Editing a nanobody against a bacterial aspartyl protease

The surface this nanobody covers on its target, a bacterial aspartyl protease, is made mostly of loops. It includes an Asp-Thr-Gly-Ala stretch, several hydrophobic side chains and a threonine-lysine pair. All structures and binding outcomes described here come from computation, not measurement.

Target sequence: MGYNIFKMKENLQLKTRVKIANPTDISKYEEVDVIIDTGATFSVIKRERLKRLGISPIRKKKLKLANGDIIERDWGGACFIIEGKGEGVSDVIFAEENDTELLGLLSLEGMALSVDTKTGELKPIELFLL

Starting nanobody: QVQLQESGGGLVQAGGSLRLSCAASGSNILLGRLTWYRQAPGKQREWVATMSGLSRLTYASSVEGRFTLSRDNAKNTVYLQMNSLKPEDTAVYYCNLRILGEDYWGQGTQVTVSS

Folding the sequences together gives this model.
Amino acid sequence: MGYNIFKMKENLQLKTRVKIANPTDISKYEEVDVIIDTGATFSVIKRERLKRLGISPIRKKKLKLANGDIIERDWGGACFIIEGKGEGVSDVIFAEENDTELLGLLSLEGMALSVDTKTGELKPIELFLL
Amino acid sequence: QVQLQESGGGLVQAGGSLRLSCAASGSNILLGRLTWYRQAPGKQREWVATMSGLSRLTYASSVEGRFTLSRDNAKNTVYLQMNSLKPEDTAVYYCNLRILGEDYWGQGTQVTVSS
């Protein structure tokens, strides 16, 4: 029961289990536990995972880091599925070796999900055609 | 409404220490990215350090090893412990919380390091 104490004090990190798939064949997927980072625009996924799923880069995209530096990363599309909550196709950044995997804001919105900023709970949002 | 309040600035001798606080209300700081910036007179605002939840701490090279981010979840507050302070650390320090695509800023706290 010491684990509950450590969970309360240190880990308030919002994580979720997500299935990642090639949009052309969602029956083949990999499950990962990823950090939900609502301060990031794009999801970032390990290059080798995307490659195993048959997802190829479309082009490079310029990204701004917190320090103001502009970097380039390979960019493409993936299907993101949170079982019982939602699914959607959205932008993915191919992680370089030292990048952390994360689920970004565009992927959450693509799955018709948001985050309650007080509790961390994933909640549905309405999607408007117009 | 999300609001941020910095505190802990002041005058300190070179080699000394200060701890800055950024207290947030209206949102849990764990759900976004909290970044410290600083701005010296006549200079552009400079990134200092970022905390993204508890999983990732990054620091500008000019402060790495001297400054340390930490947090008190019960107080919804992030701290910047600044050790081995130098005159070039003199600046107004601002915290920023980016959450659900929105940026929120505090008013800043002055840090002055005398030689």

Numbering runs sequentially along each chain, not by an antibody scheme. Every edit is made in the binder, and each variant is compared with the baseline, the best design so far.

Binder Ser52, in CDR2, hydrogen-bonds to target Asp37. What does S52G do?

Prediction: Predicted affinity rises sharply, and this variant becomes the baseline. Gly52 only grazes target Asp37, but the binder shifts: its Gly53 backbone now bonds to that aspartate, and its Asn28 and Tyr37 bond to the target backbone. Binder Arg33 loses its salt bridge to Asp37. Removing the side chain may let CDR2 settle into a better position.

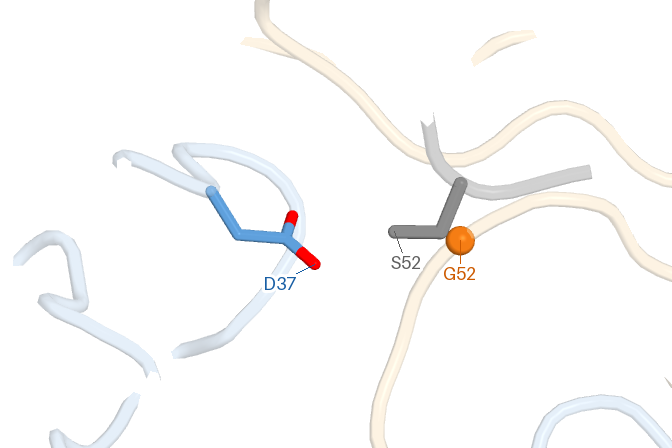
S52G beside target Asp37, with the old side chain in gray, the new residue in orange and the target in blue. Only one of the repeated predictions is pictured each time, with dashes for its possible hydrogen bonds; the discussion ignores those that don't recur across predictions.

Binder Ile99, in CDR3, lightly touches target Thr38. How does I99N fare?

Prediction: The edit is expected to hurt and is dropped. Asn99 hydrogen-bonds to target Thr38, but binder Leu31 loses its backbone bonds to that residue, probably a poor trade.

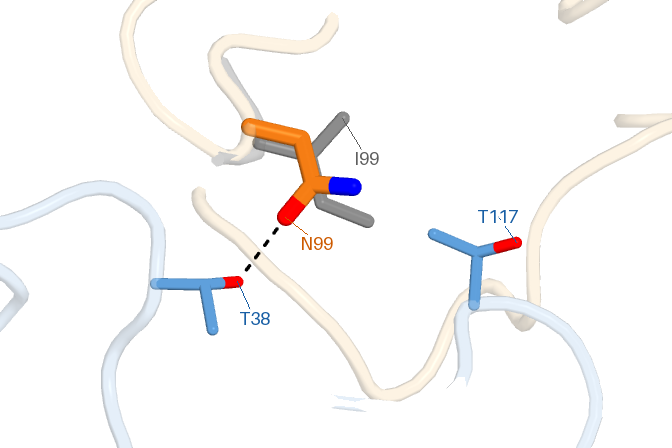
I99N with target Thr38 and Thr117.

In CDR2, binder Leu54 rests against target Val44 and Asp99, and its backbone bonds to target Thr100. Does L54I matter?

Prediction: Predicted affinity increases, and Ile54 joins the baseline. It keeps those contacts and also reaches target Leu102. Branching closer to the backbone seems to suit this largely hydrophobic patch.

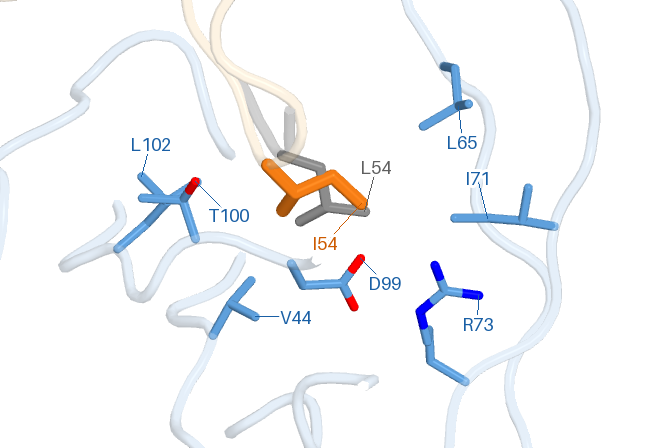
L54I among target residues including Val44, Asp99, Thr100 and Leu102.

Binder Asn28 and Arg33 lie in CDR1, the first bonding to target Thr117 and Lys118, the second touching target Ala66. In CDR3, Arg98 bonds to the backbone of target Gly39. What follows from combining N28S, R33L and R98H?

Prediction: Predicted affinity falls steeply, so the baseline stands. Ser28 lets go of target Lys118, while Leu33 and His98 touch target Gly39 without bonding to it. Lost hydrogen bonds are a plausible cause, though no single edit can be blamed.

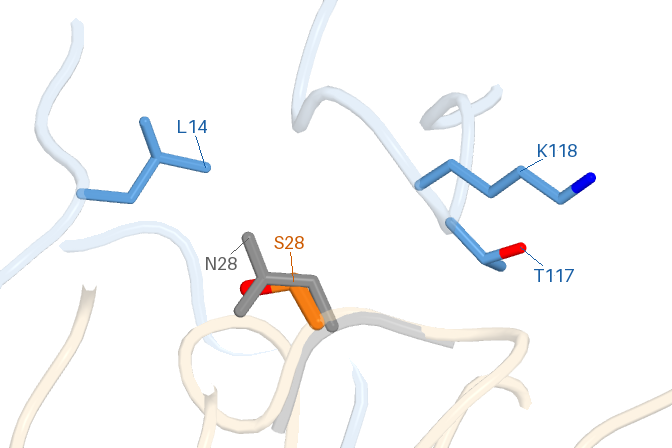
N28S with target Leu14, Thr117 and Lys118.

In CDR2, binder Thr50 lies against target Ala66 and the Gly53 backbone bonds to target Asp37, while CDR3's Ile99 skims target Thr38. What about T50D, G53Y and I99Y together?

Prediction: The set is expected to hurt badly and is discarded. The binder can no longer be placed reliably, so there are no contacts to tell the three effects apart.

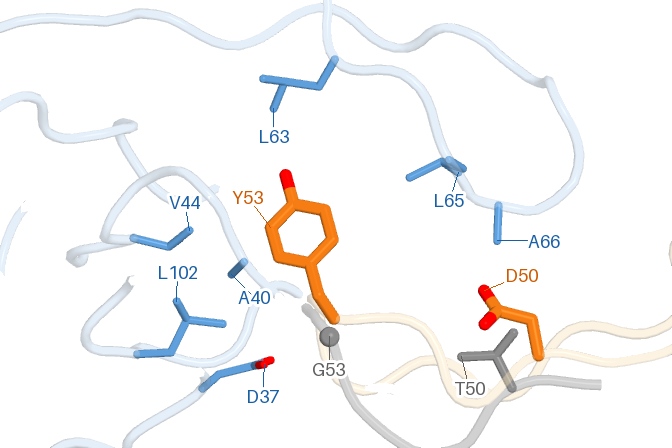
G53Y and T50D with target residues including Asp37, Ala66 and Leu102.

Binder Gly53 meets target Asp37 through its backbone. What happens with G53M alone?

Prediction: There is a large decrease in predicted affinity, and glycine stays. No dependable binding arrangement emerges. A side chain here may crowd the target or disfavor the loop shape that glycine allows.

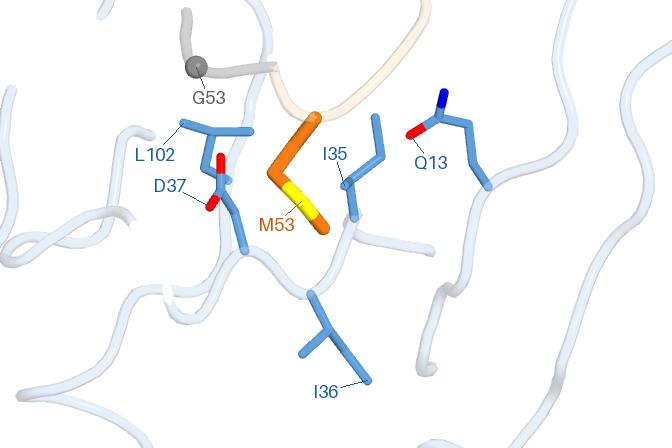
G53M laid onto the earlier design's pose, near target Ile35, Ile36 and Asp37.

In CDR1, binder Gly26 grazes target Thr117, and Leu31 nestles among target Leu14, Val115, Thr117 and Gly120. Binder Gly53 bonds to target Asp37. How do G26S, L31F and G53R perform?

Prediction: Predicted affinity falls greatly, and none is kept. The binder's placement is uncertain. Replacing Gly53 could be enough, given G53M, so little can be concluded about the other two edits.

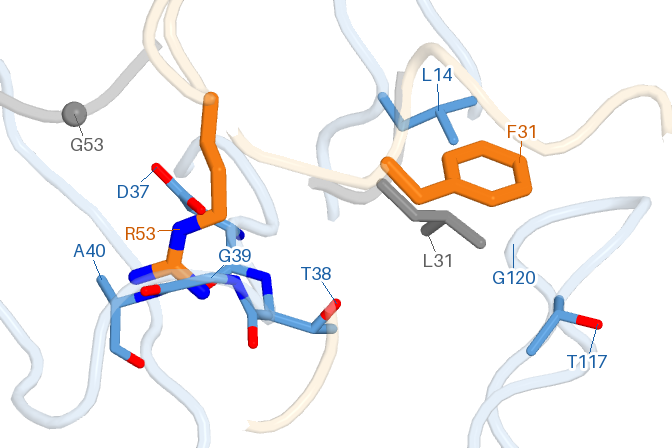
L31F and G53R overlaid on the earlier pose, near target Leu14, Asp37, Thr38 and Thr117.

Binder Leu100, in CDR3, contacts target Thr38, Val115 and Thr117, with backbone bonds to Thr38. What is the effect of L100N?

Prediction: Predicted affinity decreases, and leucine remains. Asn100 keeps the backbone bonds and adds a bond to the backbone of target Val115, but the packing disappears and binder Asn28 releases target Lys118. The polar contact apparently cannot replace a nonpolar fit.

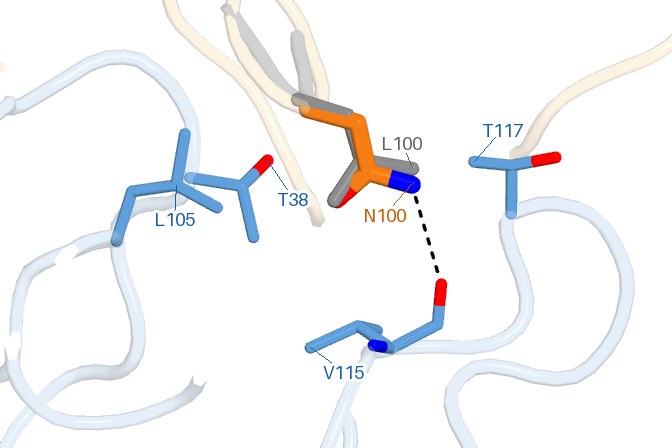
L100N with target Thr38, Leu105, Val115 and Thr117.

G53I puts a branched side chain where the binder's backbone bonds to target Asp37. What results?

Prediction: This edit is expected to hurt severely and is set aside. As with methionine, the complex has no trustworthy geometry. Similar results from flexible and branched side chains suggest a need for glycine itself.

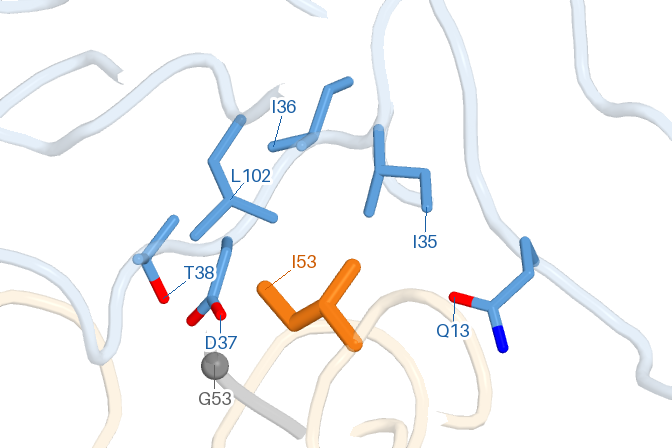
G53I placed on the earlier pose, near target Gln13, Ile35 and Asp37.

Binder Thr50 sits against target Ala66. How does the longer, positively charged side chain of T50R fare?

Prediction: Predicted affinity falls sharply, leaving the baseline unchanged. Arg50 still touches target Ala66, and binder Trp47 and Thr58 join it there. These contacts do not explain the loss.

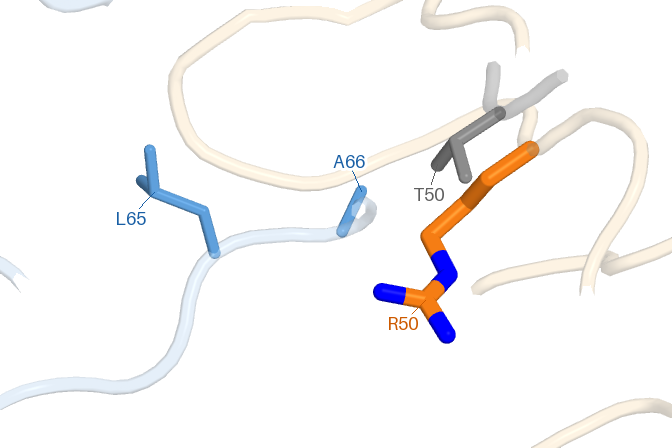
T50R beside target Leu65 and Ala66.

Binder Ser27, in CDR1, hydrogen-bonds to the backbone of target Thr117. What does the extra methyl group of S27T do?

Prediction: Predicted affinity stays about level, and the edit is not adopted. Thr27 merely brushes target Thr117, and binder Asn28 and Gly101 lose bonds to target Lys118 and Thr38, respectively. Those bonds may contribute little here.

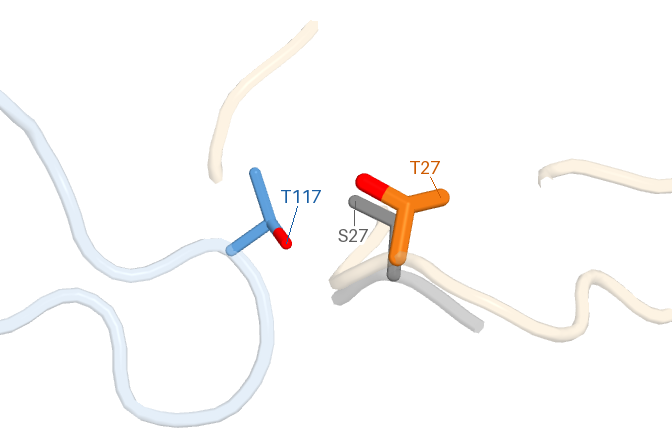
S27T beside target Thr117.

Binder Gly32, in CDR1, makes faint contact with target Asp37, Thr38 and Gly39. What comes of G32H?

Prediction: It is expected to hurt greatly, so Gly32 stays. His32 bonds to target Thr38 and presses on target Thr117, but binder Leu100 and Gly101 each lose backbone bonding to Thr38. The ring probably intrudes on space that CDR3 uses.

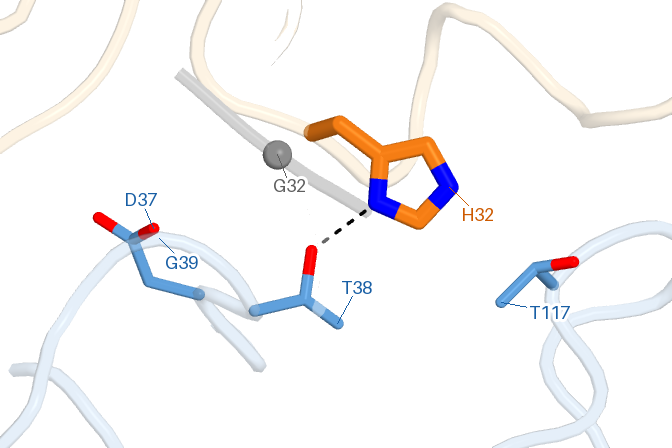
G32H with target Asp37, Thr38, Gly39 and Thr117.

Binder Gly26 grazes target Thr117, binder Arg33 touches target Ala66, and CDR3's Gly101 shares a backbone bond with target Thr38. What do G26D, R33Q and G101L do together?

Prediction: Predicted affinity rises, and all three enter the baseline. Asp26 forms a salt bridge with target Lys118, and Gln33 hydrogen-bonds to target Asp37 and the Gly39 backbone. Leu101 retains the backbone bond while covering target Gly39, Ala40, Thr41 and Leu105. Charge pairing, polar bonding and nonpolar burial could each contribute, but their shares are unknown.

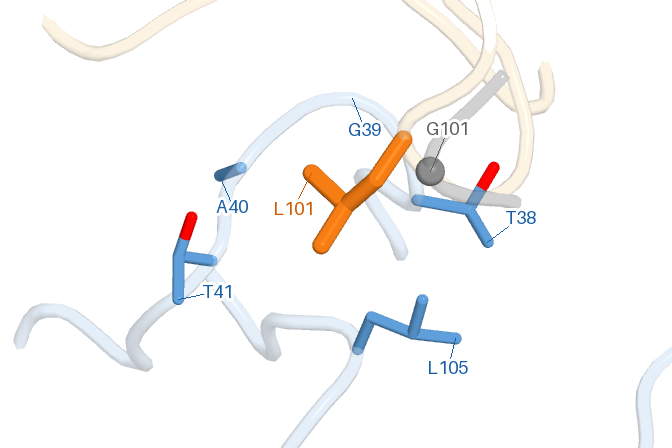
G101L with target Thr38, Gly39, Ala40, Thr41 and Leu105.

Binder Ser27 now only skims target Thr117 and Lys118, binder Gly32 lies by target Thr38 and its neighbors, and binder Ile54 meets target Val44, Asp99 and Leu102. How do S27Y, G32L and I54F turn out?

Prediction: Predicted affinity decreases steeply, and the variant is dropped. With all three side chains enlarged, no reliable complex is found. Crowding at position 32 would fit the G32H result, but is not isolated here.

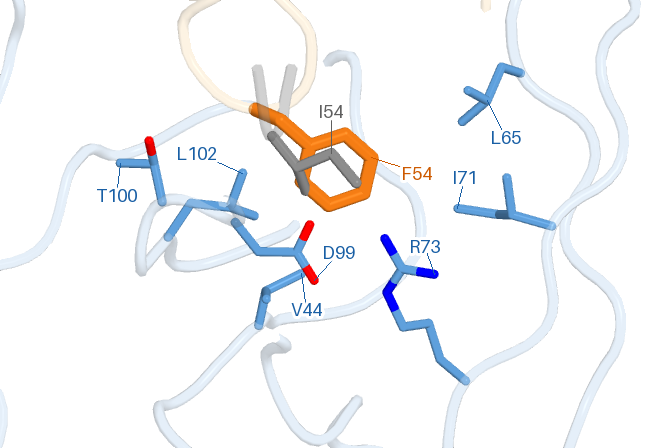
I54F among target residues including Val44, Asp99 and Leu102.

I54S puts a small polar side chain where binder Ile54 meets target Val44, Asp99 and Leu102. Which way does predicted affinity move?

Prediction: It falls a long way, and isoleucine is retained. Ser54 loses those contacts and the backbone bonds to target Thr100, which it still touches, and bonds instead to target Gln13. Binder Arg56 loses its hold on both Gln13 and Thr100. A hydrophobic side chain at 54 likely anchors the loop.

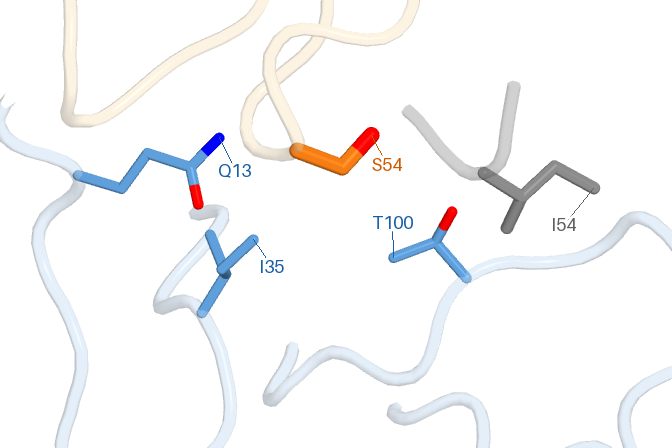
I54S, with the old binder laid onto the new pose, near target Gln13, Ile35 and Thr100.

Binder Arg56, in CDR2, forms a salt bridge with target Asp37, bonds to target Gln13 and lies along target Ile35 and Thr100. Nearby, binder Gly52 grazes Asp37 and Ile54 occupies its hydrophobic patch. What happens with G52A, I54V and R56A?

Prediction: Together they are expected to hurt substantially, and the baseline holds. Ala52 has no stable contact, Val54 misses target Val44 and Leu102, and Ala56 scarcely reaches target Thr100. Lost packing and lost charge pairing may both matter.

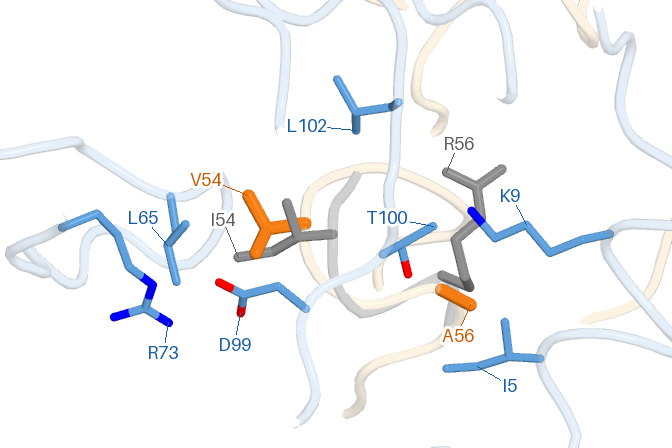
I54V and R56A with target residues including Asp99, Thr100 and Leu102.

Binder Asn28 contacts target Thr117 and Lys118, binder Thr50 touches target Ala66, and binder Gly53 bonds to target Asp37. What is the result of N28E, T50R and G53N?

Prediction: Predicted affinity falls heavily, and nothing is carried forward. The binding geometry is unresolved. T50R and other Gly53 replacements were each unfavorable alone, so Glu28 cannot be judged.

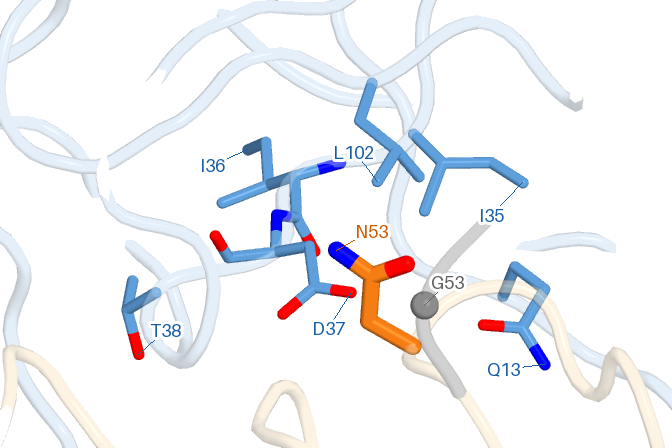
G53N superimposed on the earlier pose, near target Ile35, Asp37 and Thr38.

Binder Arg56 engages target Gln13, Ile35, Asp37 and Thr100. What does R56H do by itself?

Prediction: Predicted affinity decreases, so arginine stays. His56 keeps only a glancing contact with target Thr100, and binder Ile54 slips off target Leu102. Shorter and mostly uncharged, histidine probably cannot reproduce the salt bridge.

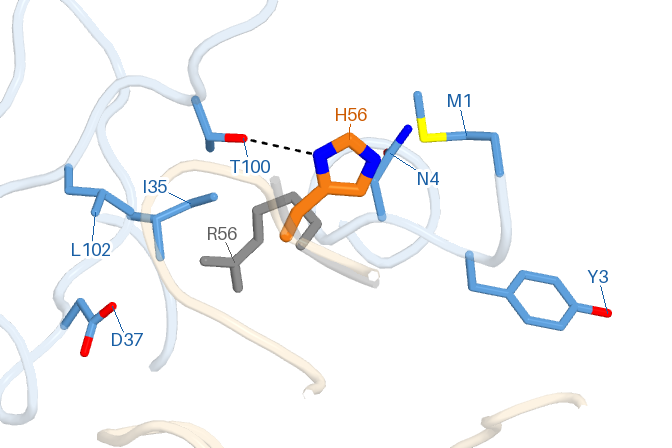
R56H with target residues including Ile35, Asp37, Thr100 and Leu102.

The best design overall carries G26D, R33Q, S52G, L54I and G101L. Its predicted affinity is far above that of the starting nanobody, and its interface is modelled with confidence.

Final nanobody: QVQLQESGGGLVQAGGSLRLSCAASDSNILLGQLTWYRQAPGKQREWVATMGGISRLTYASSVEGRFTLSRDNAKNTVYLQMNSLKPEDTAVYYCNLRILLEDYWGQGTQVTVSS

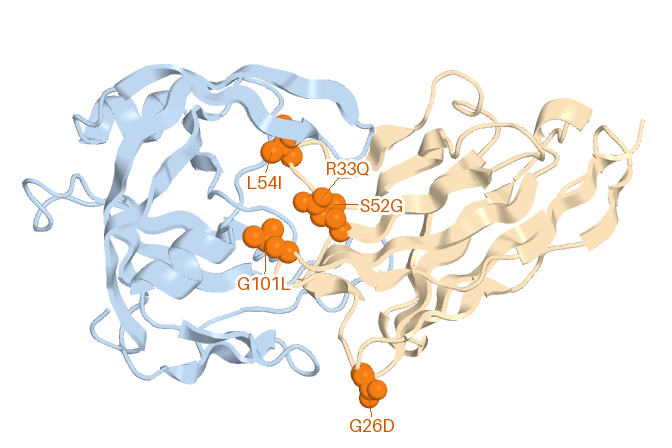
The whole final complex, with the target pale blue, the binder pale orange and side chains that differ from the start as orange spheres.

The predictions favor a binder that surrounds target Asp37, Thr38 and Gly39 with polar partners. Binder Gln33, Arg56 and the Gly53 backbone engage the aspartate, with a long, positive side chain preferred at 56, while the backbones of binder residues 31, 100 and 101 hold the threonine. Around this center, aliphatic side chains supply the packing: the binder's Ile54 against target Val44 and Leu102, and its Leu31 and Leu100 against target Thr117. An acid at binder position 26, glutamine at 33 and leucine at 101 are favored as a group.

The predictions also favor glycine at binder positions 32, 52 and 53. They argue against adding bulk there, placing arginine at 50, or putting small polar residues at 54, 99 and 100, even when the change offers a new hydrogen bond.